Fitting a nanobody to a helical face of complexin-2

A helical surface gives a nanobody two things to work with at once. Between the helices lie greasy side chains that reward snug, water-excluding contact, while around them sit acidic and basic residues that attract opposite charges and repel like ones. A good binder has to fill the first without clashing with the second. The target here is listed as complexin-2 from Eubacterium, and the sequence may be only one domain of it. The binder is a nanobody, a single antibody domain that makes contact mostly through three variable loops, CDR1 to CDR3. Everything below, contacts and changes in affinity alike, was computed from modelled structures; nothing was measured.

Target: MNKFITVYNIMLFVWHAVSEYKDRDISDDAVCEEMVRELNGICRAYPEEHEKSLVRTIATAIMEYIYEK
Starting nanobody: QVQLQESGGGLVQAGGSLRLSCAASGGSVSRYVVGWFRQAPGKEREFVAASSSSGDSTYYADSVRGRFTISRDNAKNTVYLEMNSLKPEDTAVYYCAADWGIDGNPLSESFYRFWGQGTQVTVSS

Predicted starting complex, target first:
């Protein structure tokens, strides 16, 4: 798969997964675990280690911005 | 950002016990994988133990398995490392560390984004 297409898809999947939680209370441990499980599900869809690393980096940066002061 | 502060270190005789605390502020510890690492003088920092955010998965270095226990008290926003049957080889600065845990290896120090400043544990023979 073309690397530009891969990056685009990873960004869309991560954005979609995080955005599903915008109106939910992730201070609730069960809700937070659900979101993290979904993000890990995206990682499992990519067999290459550098692709998994990209998913992790993007998701972590977004969550850090939204949920950490 | 979440900030981590270790406490509970000190001097203890071989065979003794200590409980280390990793108190979190600026964020909830319940959202993070938390790990404990240690660094002896002149050595590289090494993995000791880790707990998933739920506490359902725990990981231990072989050198501490059966002697150390990681646990959580989310009401106090704190993770603990109970150290029993201490040996002089356990002498080190102990650090707690945290990460969201989106993929990666919780045994690796590069997995963790947030780190405490460390607490000294000294085990005399």
């Amino acid at each position: 798969m073309n690397k530009f297409i891969t990056v685009y898809n990873i960004m869309l999947f991560v954005w979609h997964a995080v955005s599903e939680y915008k109106d939910r209370d992730i201070s609730d441990d069960a809700v937070c675990e659900e979101m993290v499980r979904e993000l890990n599900g995206i990682c499992r869809a990519y067999p290459e280690e550098h692709e998994k690393s990209l998913v992790r980096t993007i998701a972590t940066a977004i969550m850090e911005y939204i949920y950490e002061k | 950002q979440v900030q981590l502060q270790e406490s509970g270190g000190g001097l203890v005789q071989a065979g003794g016990s200590l409980r280390l605390s990793c108190a979190a502020s600026g964020g909830s510890v319940s959202r993070y994988v938390v790990g404990w690492f240690r660094q002896a003088p002149g050595k590289e920092r090494e993995f000791v133990a880790a707990s998933s955010s739920s506490g359902d998965s725990t990981y231990y270095a072989d050198s501490v398995r059966g002697r150390f226990t990681i646990s959580r008290d989310n009401a106090k926003n704190t993770v603990y490392l109970e150290m029993n049957s201490l040996k002089p080889e356990d002498t080190a600065v102990y650090y707690c560390a945290a990460d969201w845990g989106i993929d990666g290896n919780p045994l690796s120090e590069s997995f963790y984004r947030f780190w405490g400043q460390g607490t000294q544990v000294t085990v005399s023979s």

Residues are numbered straight along each chain. In the starting model, CDR3 did most of the work. The binder's W100 lay against the target's M63, Y67 and E68, I102 reached L39, R56, A59 and M63, and D99 formed a salt bridge with R56. CDR1 sat near the acidic D29 and E68. Each round mutated the best design so far, called the template.

The first round combined S53G, S54N and W100E. The two CDR2 serines only grazed the target's E33, whereas W100 covered M63 and Y67 and hydrogen-bonded to E68. Predicted affinity fell sharply, and the model could no longer place the binder with confidence, so there were no new contacts to read. A likely reason is that W100E put a negative charge where E68 already sat.

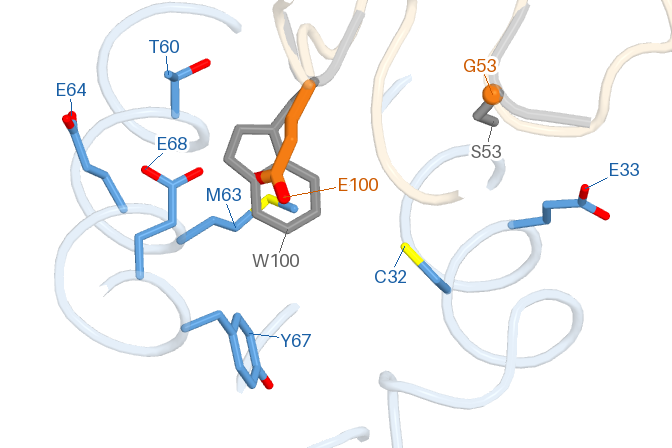
W100E and S53G laid onto the earlier pose, with the old side chains gray, the new ones orange and target residues including M63, E64, Y67 and E68 blue. Dashes in these pictures mark polar contacts in a single prediction; only those that persist from model to model count as bonds in the text.

Next came S54D, G101R and F111Y, again on the starting design. S54 was at the edge of the contact near E33, while G101 and F111 made backbone hydrogen bonds to N40 and R56. Predicted affinity dropped a long way and the binding pose became uncertain. G101R may have hurt by bringing a positive charge into a loop that already lay close to R56.

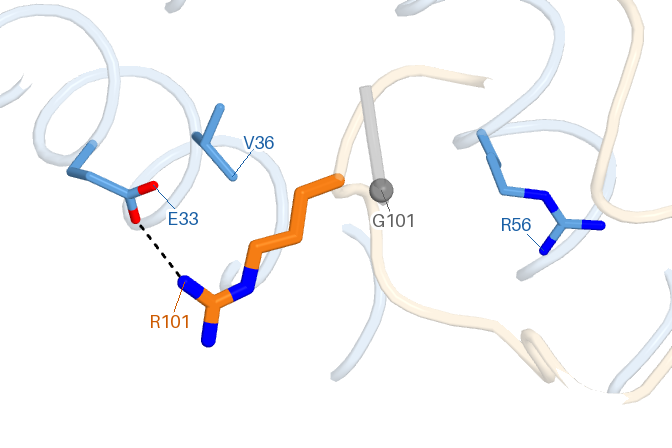
G101R in CDR3, shown with the target's E33, V36 and R56.

The third round tried S30A, S53D and D103E. S30 hydrogen-bonded to D29, S53 sat loosely by E33, and D103 made backbone hydrogen bonds to N40 and R56, touched C43 and had its negative charge uncomfortably close to E49. Predicted affinity fell, though less steeply than before, and the pose was again unreliable. The extra acid beside E33 is one plausible cause, but the mutations can't be separated.

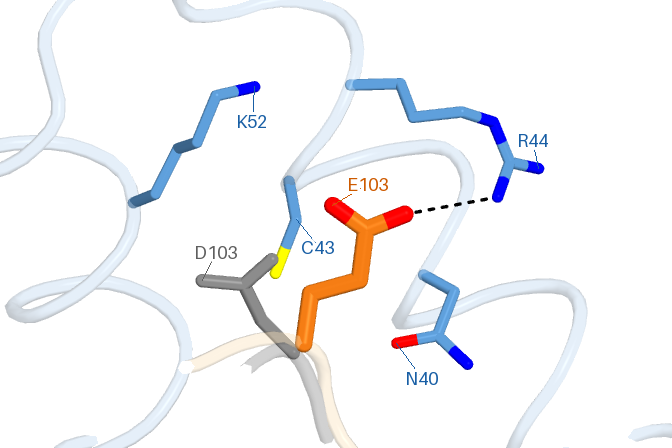
D103E in CDR3, shown with the target's N40, C43, R44 and K52.

The template was therefore still the starting design when G101D, D103I and L107Y were introduced. G101 and D103 had the contacts just described; L107 had no steady contact. This time predicted affinity rose plainly, and all three mutations were carried forward. D101 kept the backbone hydrogen bond to N40. I103 kept its own to N40, lost the one to R56, and nestled against N40, C43 and R44. Y107 still touched nothing steadily. Elsewhere R31 gained a salt bridge with D29, while Y32 lost its hydrogen bond to E68. Swapping a charge near E49 for a greasy side chain probably helped, though the gain belongs to the set.

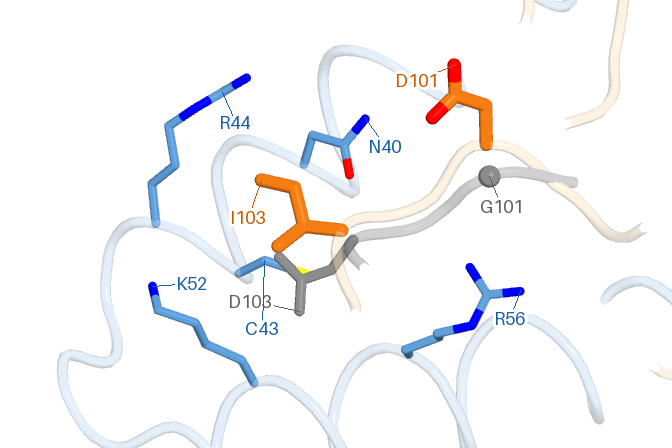
G101D and D103I in CDR3, shown with the target's N40, C43, R44, K52 and R56.

Y32I was then tested alone. In the new template this CDR1 tyrosine had no steady target contact. Even so, predicted affinity fell sharply. I32 made no contact either, and the only listed loss was a hydrogen bond from R31 to the backbone of S27. That seems too little to explain the size of the fall, so the cause stays open.

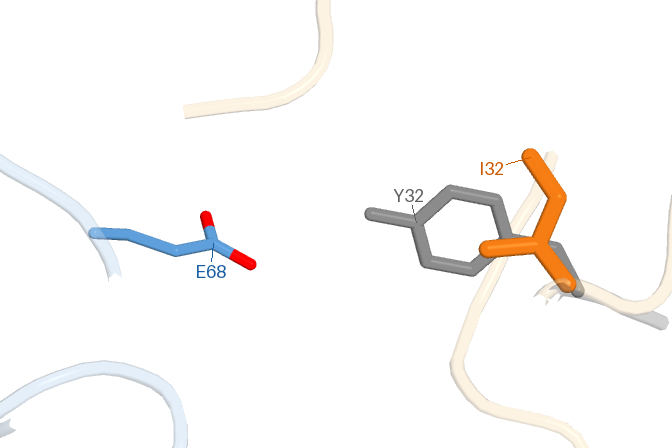
Y32I in CDR1, shown with the target's E68.

D99K, I102L and I103L followed, all in CDR3. D99 held its salt bridge with R56, I102 lay against R56 and M63 with a backbone hydrogen bond to R56, and I103 filled the spot by N40, C43 and R44. The result was a steep fall in predicted affinity and no dependable pose. D99K is the easiest to suspect, since it sets a positive charge against R56.

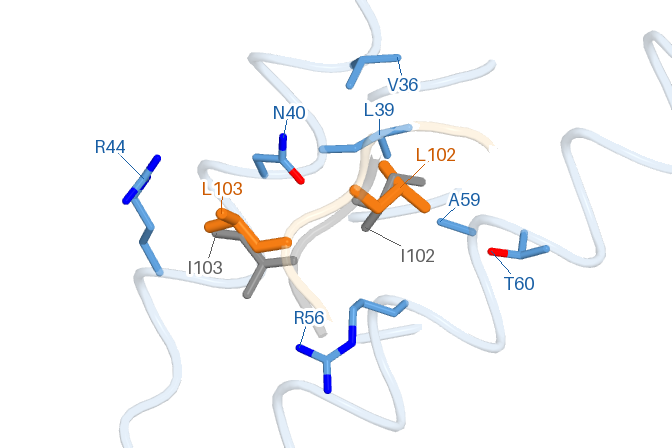
I102L and I103L in CDR3, shown with target residues including V36, L39, N40, R44 and R56.

The same stretch was probed with D99G, I102V and F111P. D99 and I102 had the roles just given, and F111 made a backbone hydrogen bond to R56 while also resting against it. Predicted affinity again went down by a wide margin, with no trustworthy placement. D99G removes the charge that paired with R56, which may account for part of the loss.

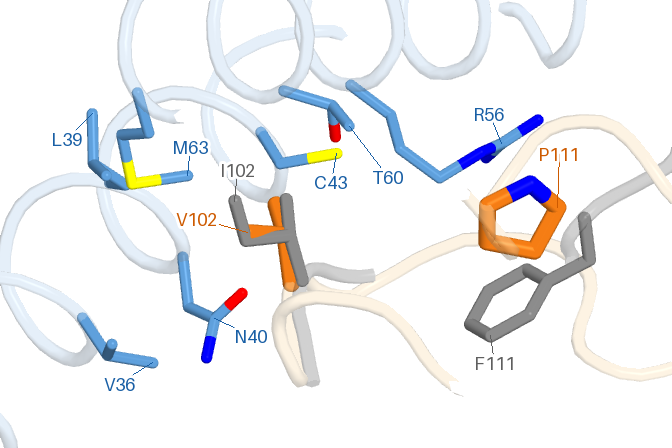
I102V and F111P in CDR3, shown with target residues including V36, L39, R56 and M63.

S53G, S57T and R113A came next. The two CDR2 serines had no steady contact, but R113, late in CDR3, formed salt bridges with E64 and E68. Despite giving those up, the design gained: predicted affinity rose plainly, and the three mutations joined the template. A113 only brushed E64. Around E68, Q1 came into contact, V2 made a backbone hydrogen bond and Y32 regained its hydrogen bond, while W100 lost its own. Perhaps the smaller alanine left room for these neighbors, but the round doesn't isolate it.

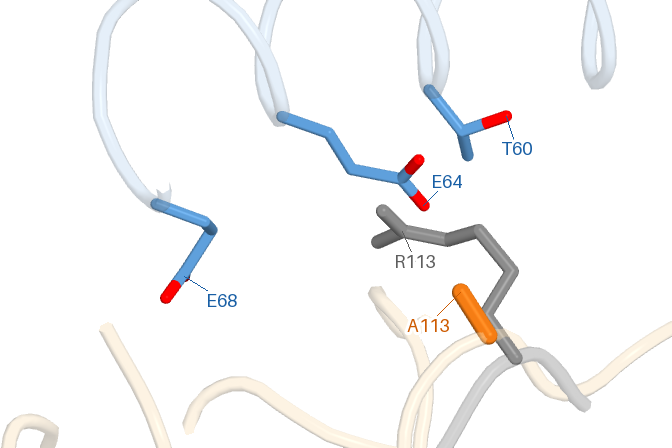
R113A in CDR3, shown with the target's T60, E64 and E68.

Onto that template went S28D, D101N and G104A. S28 was just within reach of D29, D101 made its backbone hydrogen bond to N40, and G104 skimmed R56. Predicted affinity fell sharply and the pose lost its confidence. S28D would place an acid next to the acidic D29, a likely source of repulsion.

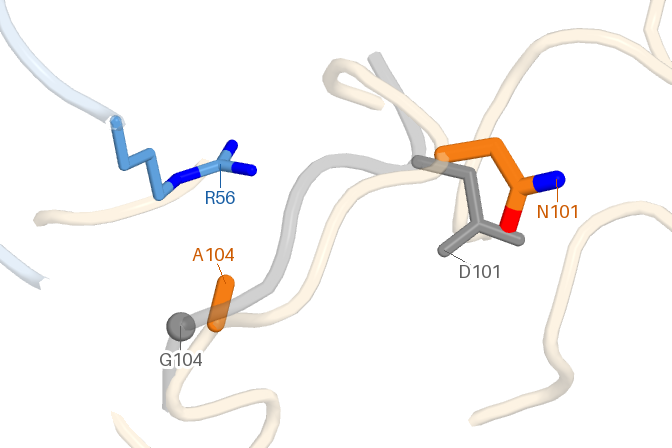
D101N and G104A laid onto the earlier pose, shown with the target's R56.

The next combination was W100F, I103P and F111Y. W100 now sat among C32, V36, M63, Y67 and E68, with a backbone hydrogen bond to R56; I103 and F111 kept their contacts with N40, C43 and R44 and with R56. Predicted affinity dropped steeply, and no firm pose emerged. Phenylalanine is aromatic but smaller than tryptophan, so W100F may have underfilled the greasy pocket.

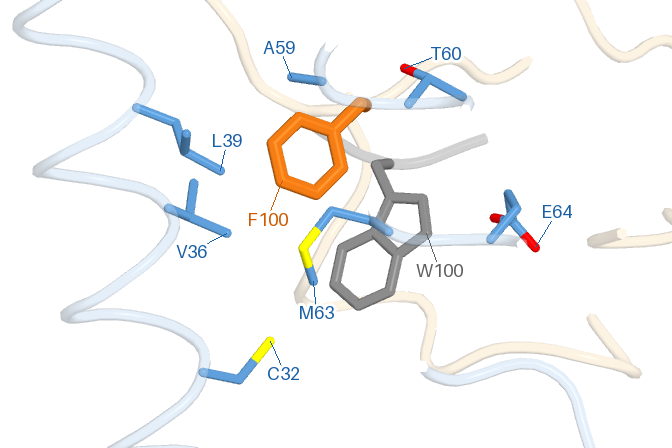
W100F in CDR3, shown with target residues including C32, V36, L39 and M63.

D56G was a single mutation in CDR2, at a residue with no steady target contact. Predicted affinity rose plainly, and G56 entered the template. The glycine touched nothing either, but R31 gained a salt bridge with E68 and gave up a hydrogen bond to the backbone of I26. Removing a negative charge from a binder that faces an acidic surface may be the benefit, although no direct contact proves it.

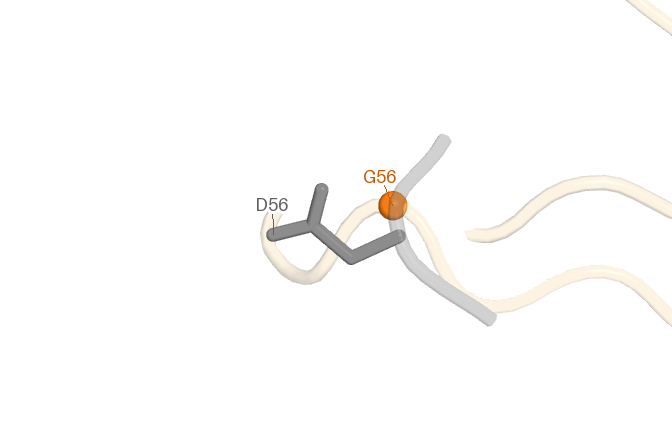
D56G in CDR2, where no target residue is close enough to be drawn.

With that template, D101E, G104T and F111L were combined. D101 contacted N40 through its backbone, G104 was marginal beside R56, and F111 both lay against R56 and hydrogen-bonded to it through the backbone. Predicted affinity fell far, and the model gave no secure arrangement. F111L swaps an aromatic ring for a smaller side chain beside R56, which might weaken that contact.

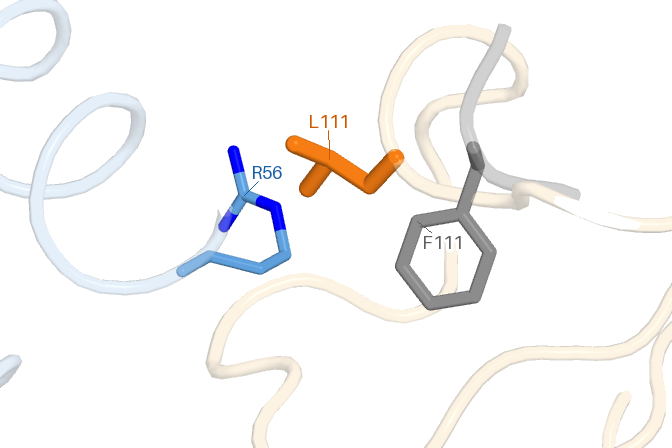
F111L in CDR3, shown with the target's R56.

T57S, D101G and A113R undid three earlier changes. T57 was out of contact, D101 had its N40 hydrogen bond, and A113 grazed E64. Predicted affinity fell sharply. S57 remained out of contact, G101 merely skirted V36 and N40, and R113 met T60 without forming a salt bridge. R31 lost its salt bridge with E68, and W100 came away from C32. The lost charge pairing probably mattered, whichever mutation caused it.

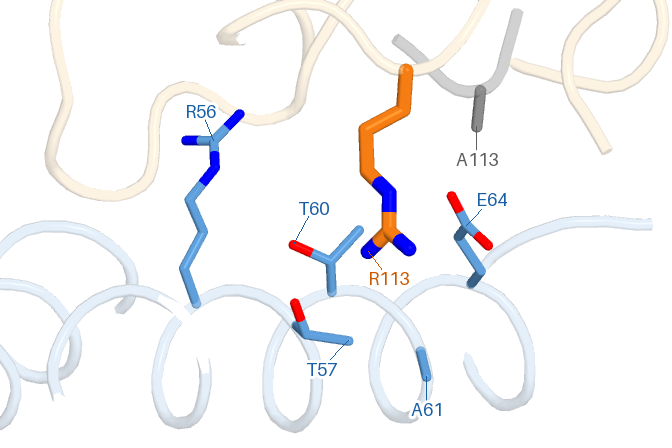
A113R in CDR3, shown with target residues including R56, T60 and E64.

G56D, D101G and A113R formed a similar set of reversals, this time including the contact-free G56. The outcome was another steep decline in predicted affinity. D56 now had its negative charge close to E33, G101 kept the backbone hydrogen bond to N40, and R113 again rested on T60. The R31 salt bridge and the V2 backbone hydrogen bond, both to E68, were gone. Repulsion between D56 and E33 fits the result, without excluding the other two.

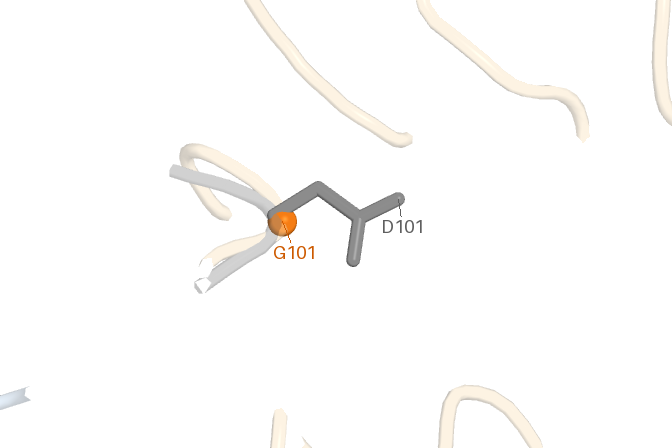
D101G in CDR3, where no target residue is close enough to be drawn.

Y32L, W100F and F111L changed three ring-bearing residues together. Y32 hydrogen-bonded to E68, W100 covered C32, M35, V36, M63 and Y67, and F111 leaned on R56. Predicted affinity fell by a large margin, and the pose was unresolved. One likely loss is polar: leucine has no hydroxyl with which to replace tyrosine's bond to E68.

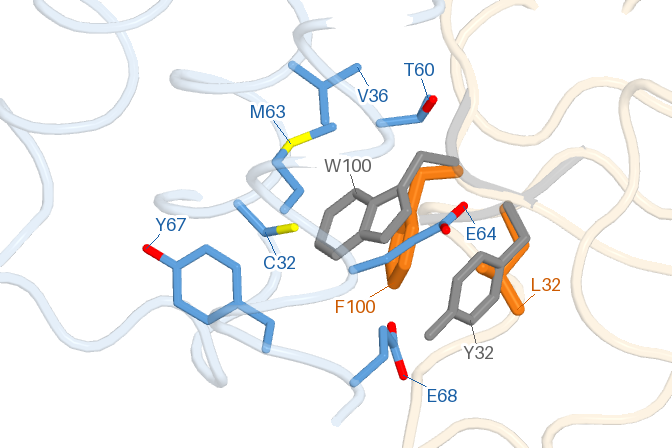
W100F and Y32L laid onto the earlier pose, shown with target residues including C32, V36, M63, Y67 and E68.

S28P, I103P and F111L were tried next. S28 now hydrogen-bonded to D29, I103 joined N40 through its backbone and sat by C43 and R44, and F111 kept its place at R56. Predicted affinity went sharply down, with no clear pose. Proline's side chain cannot form the hydrogen bond that S28 made to D29, though the other changes may weigh as much.

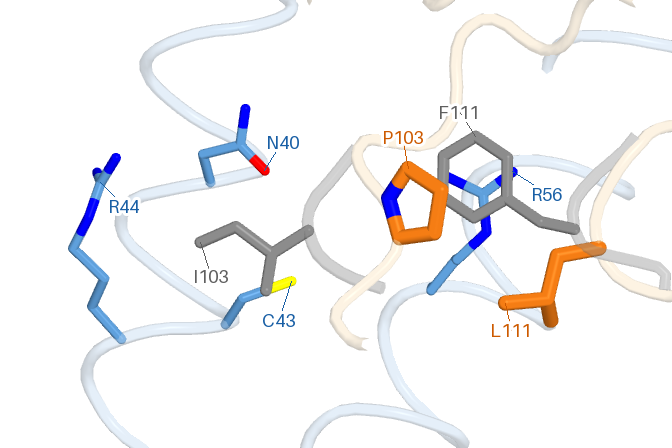
I103P and F111L laid onto the earlier pose, shown with the target's N40, C43, R44 and R56.

S30Y, R31I and G104Q shifted attention to CDR1. S30 hydrogen-bonded to D29, R31 touched C32 and held its salt bridge with E68, and G104 was peripheral near R56. Predicted affinity collapsed along with confidence in the pose. R31I removes the positive charge that answered E68, a reasonable explanation for at least some of the fall.

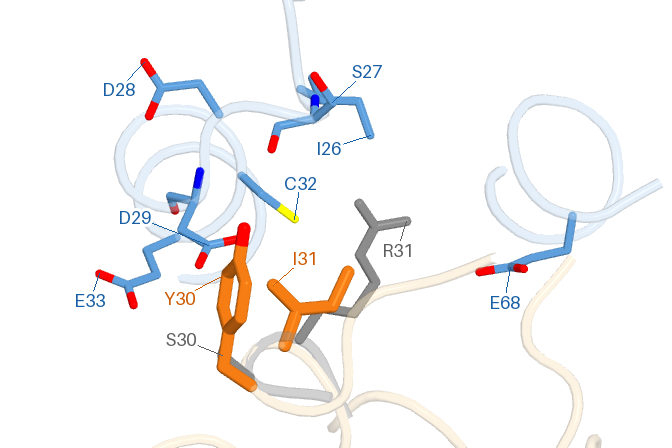
R31I and S30Y laid onto the earlier pose, shown with target residues including D29, C32, E33 and E68.

W100I, I103E and G104W returned to CDR3, where W100 filled the greasy pocket, I103 sat against N40, C43 and R44, and G104 was at the margin by R56. Predicted affinity dropped heavily, and no pose could be trusted. Isoleucine is smaller than tryptophan and has no ring, so it probably covers less of that pocket.

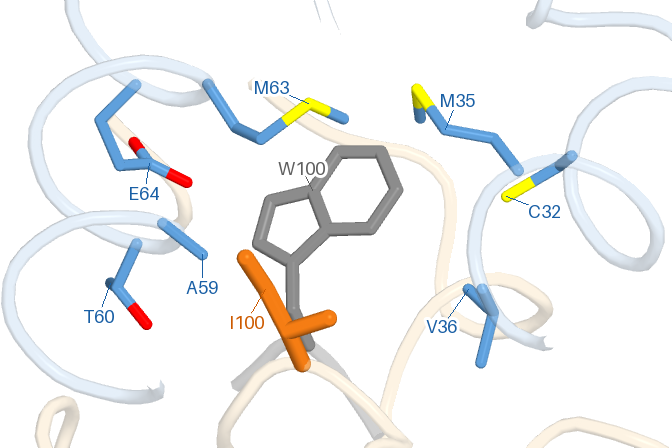
W100I in CDR3, shown with target residues including C32, M35, V36 and M63.

Another round paired Y32E and D99E with A113P. Y32 hydrogen-bonded to E68, D99 bridged to R56 while lying near the like-charged E64, and A113 only grazed E64. Predicted affinity fell sharply, again without a convincing pose. Y32E probably set two negative charges against each other at E68.

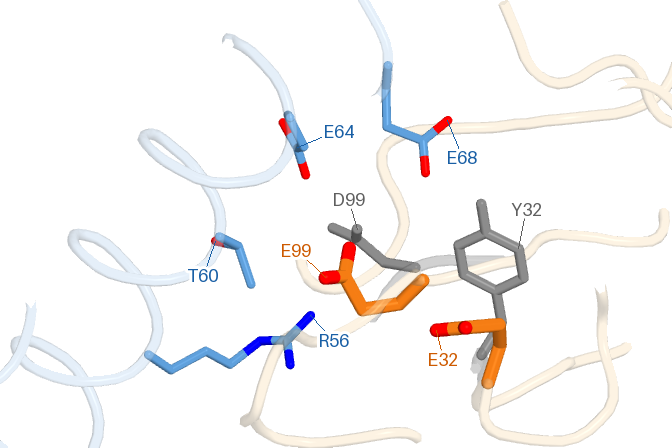
D99E and Y32E laid onto the earlier pose, shown with the target's R56, T60, E64 and E68.

That left the D56G design as the overall best, with predicted affinity far above the start. It carries S53G, D56G, S57T, G101D, D103I, L107Y and R113A.

Final nanobody: QVQLQESGGGLVQAGGSLRLSCAASGGSVSRYVVGWFRQAPGKEREFVAASSGSGGTTYYADSVRGRFTISRDNAKNTVYLEMNSLKPEDTAVYYCAADWDIIGNPYSESFYAFWGQGTQVTVSS

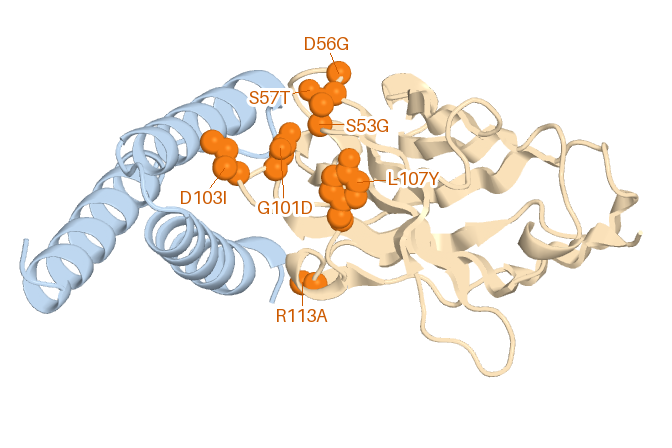
The whole final complex, with the target pale blue, the binder pale orange and the side chains that differ from the start as orange spheres.

What does this target want from a binder? The predictions favor a greasy CDR3 core framed by well-placed charges. At 100, tryptophan spans C32, M35, V36, M63 and Y67; glutamate, phenylalanine and isoleucine all appeared in losing sets. Isoleucine suits 102 and 103, where every later substitution came in a set that fell, and phenylalanine at 111 has the same support. At 99, aspartate pairs with R56, and lysine, glycine and glutamate all came with losses. Aspartate at 101 is favored too, though its visible contact is only through the backbone.

In CDR1, the predictions favor serines at 28 and 30 near D29, arginine at 31 for E68, and tyrosine at 32, the one position here where a loss was seen from a single mutation. In CDR2, glycine at 56 has the clearest support, since D56G was tested alone. Alanine at 113 looks better than arginine, but only in mixed sets.

What to avoid follows from the target's charges: new acids near D29, E33, E49 or E68, and new positive charge near R56. Most losing rounds changed several residues at once, so these remain leanings rather than rules for each position.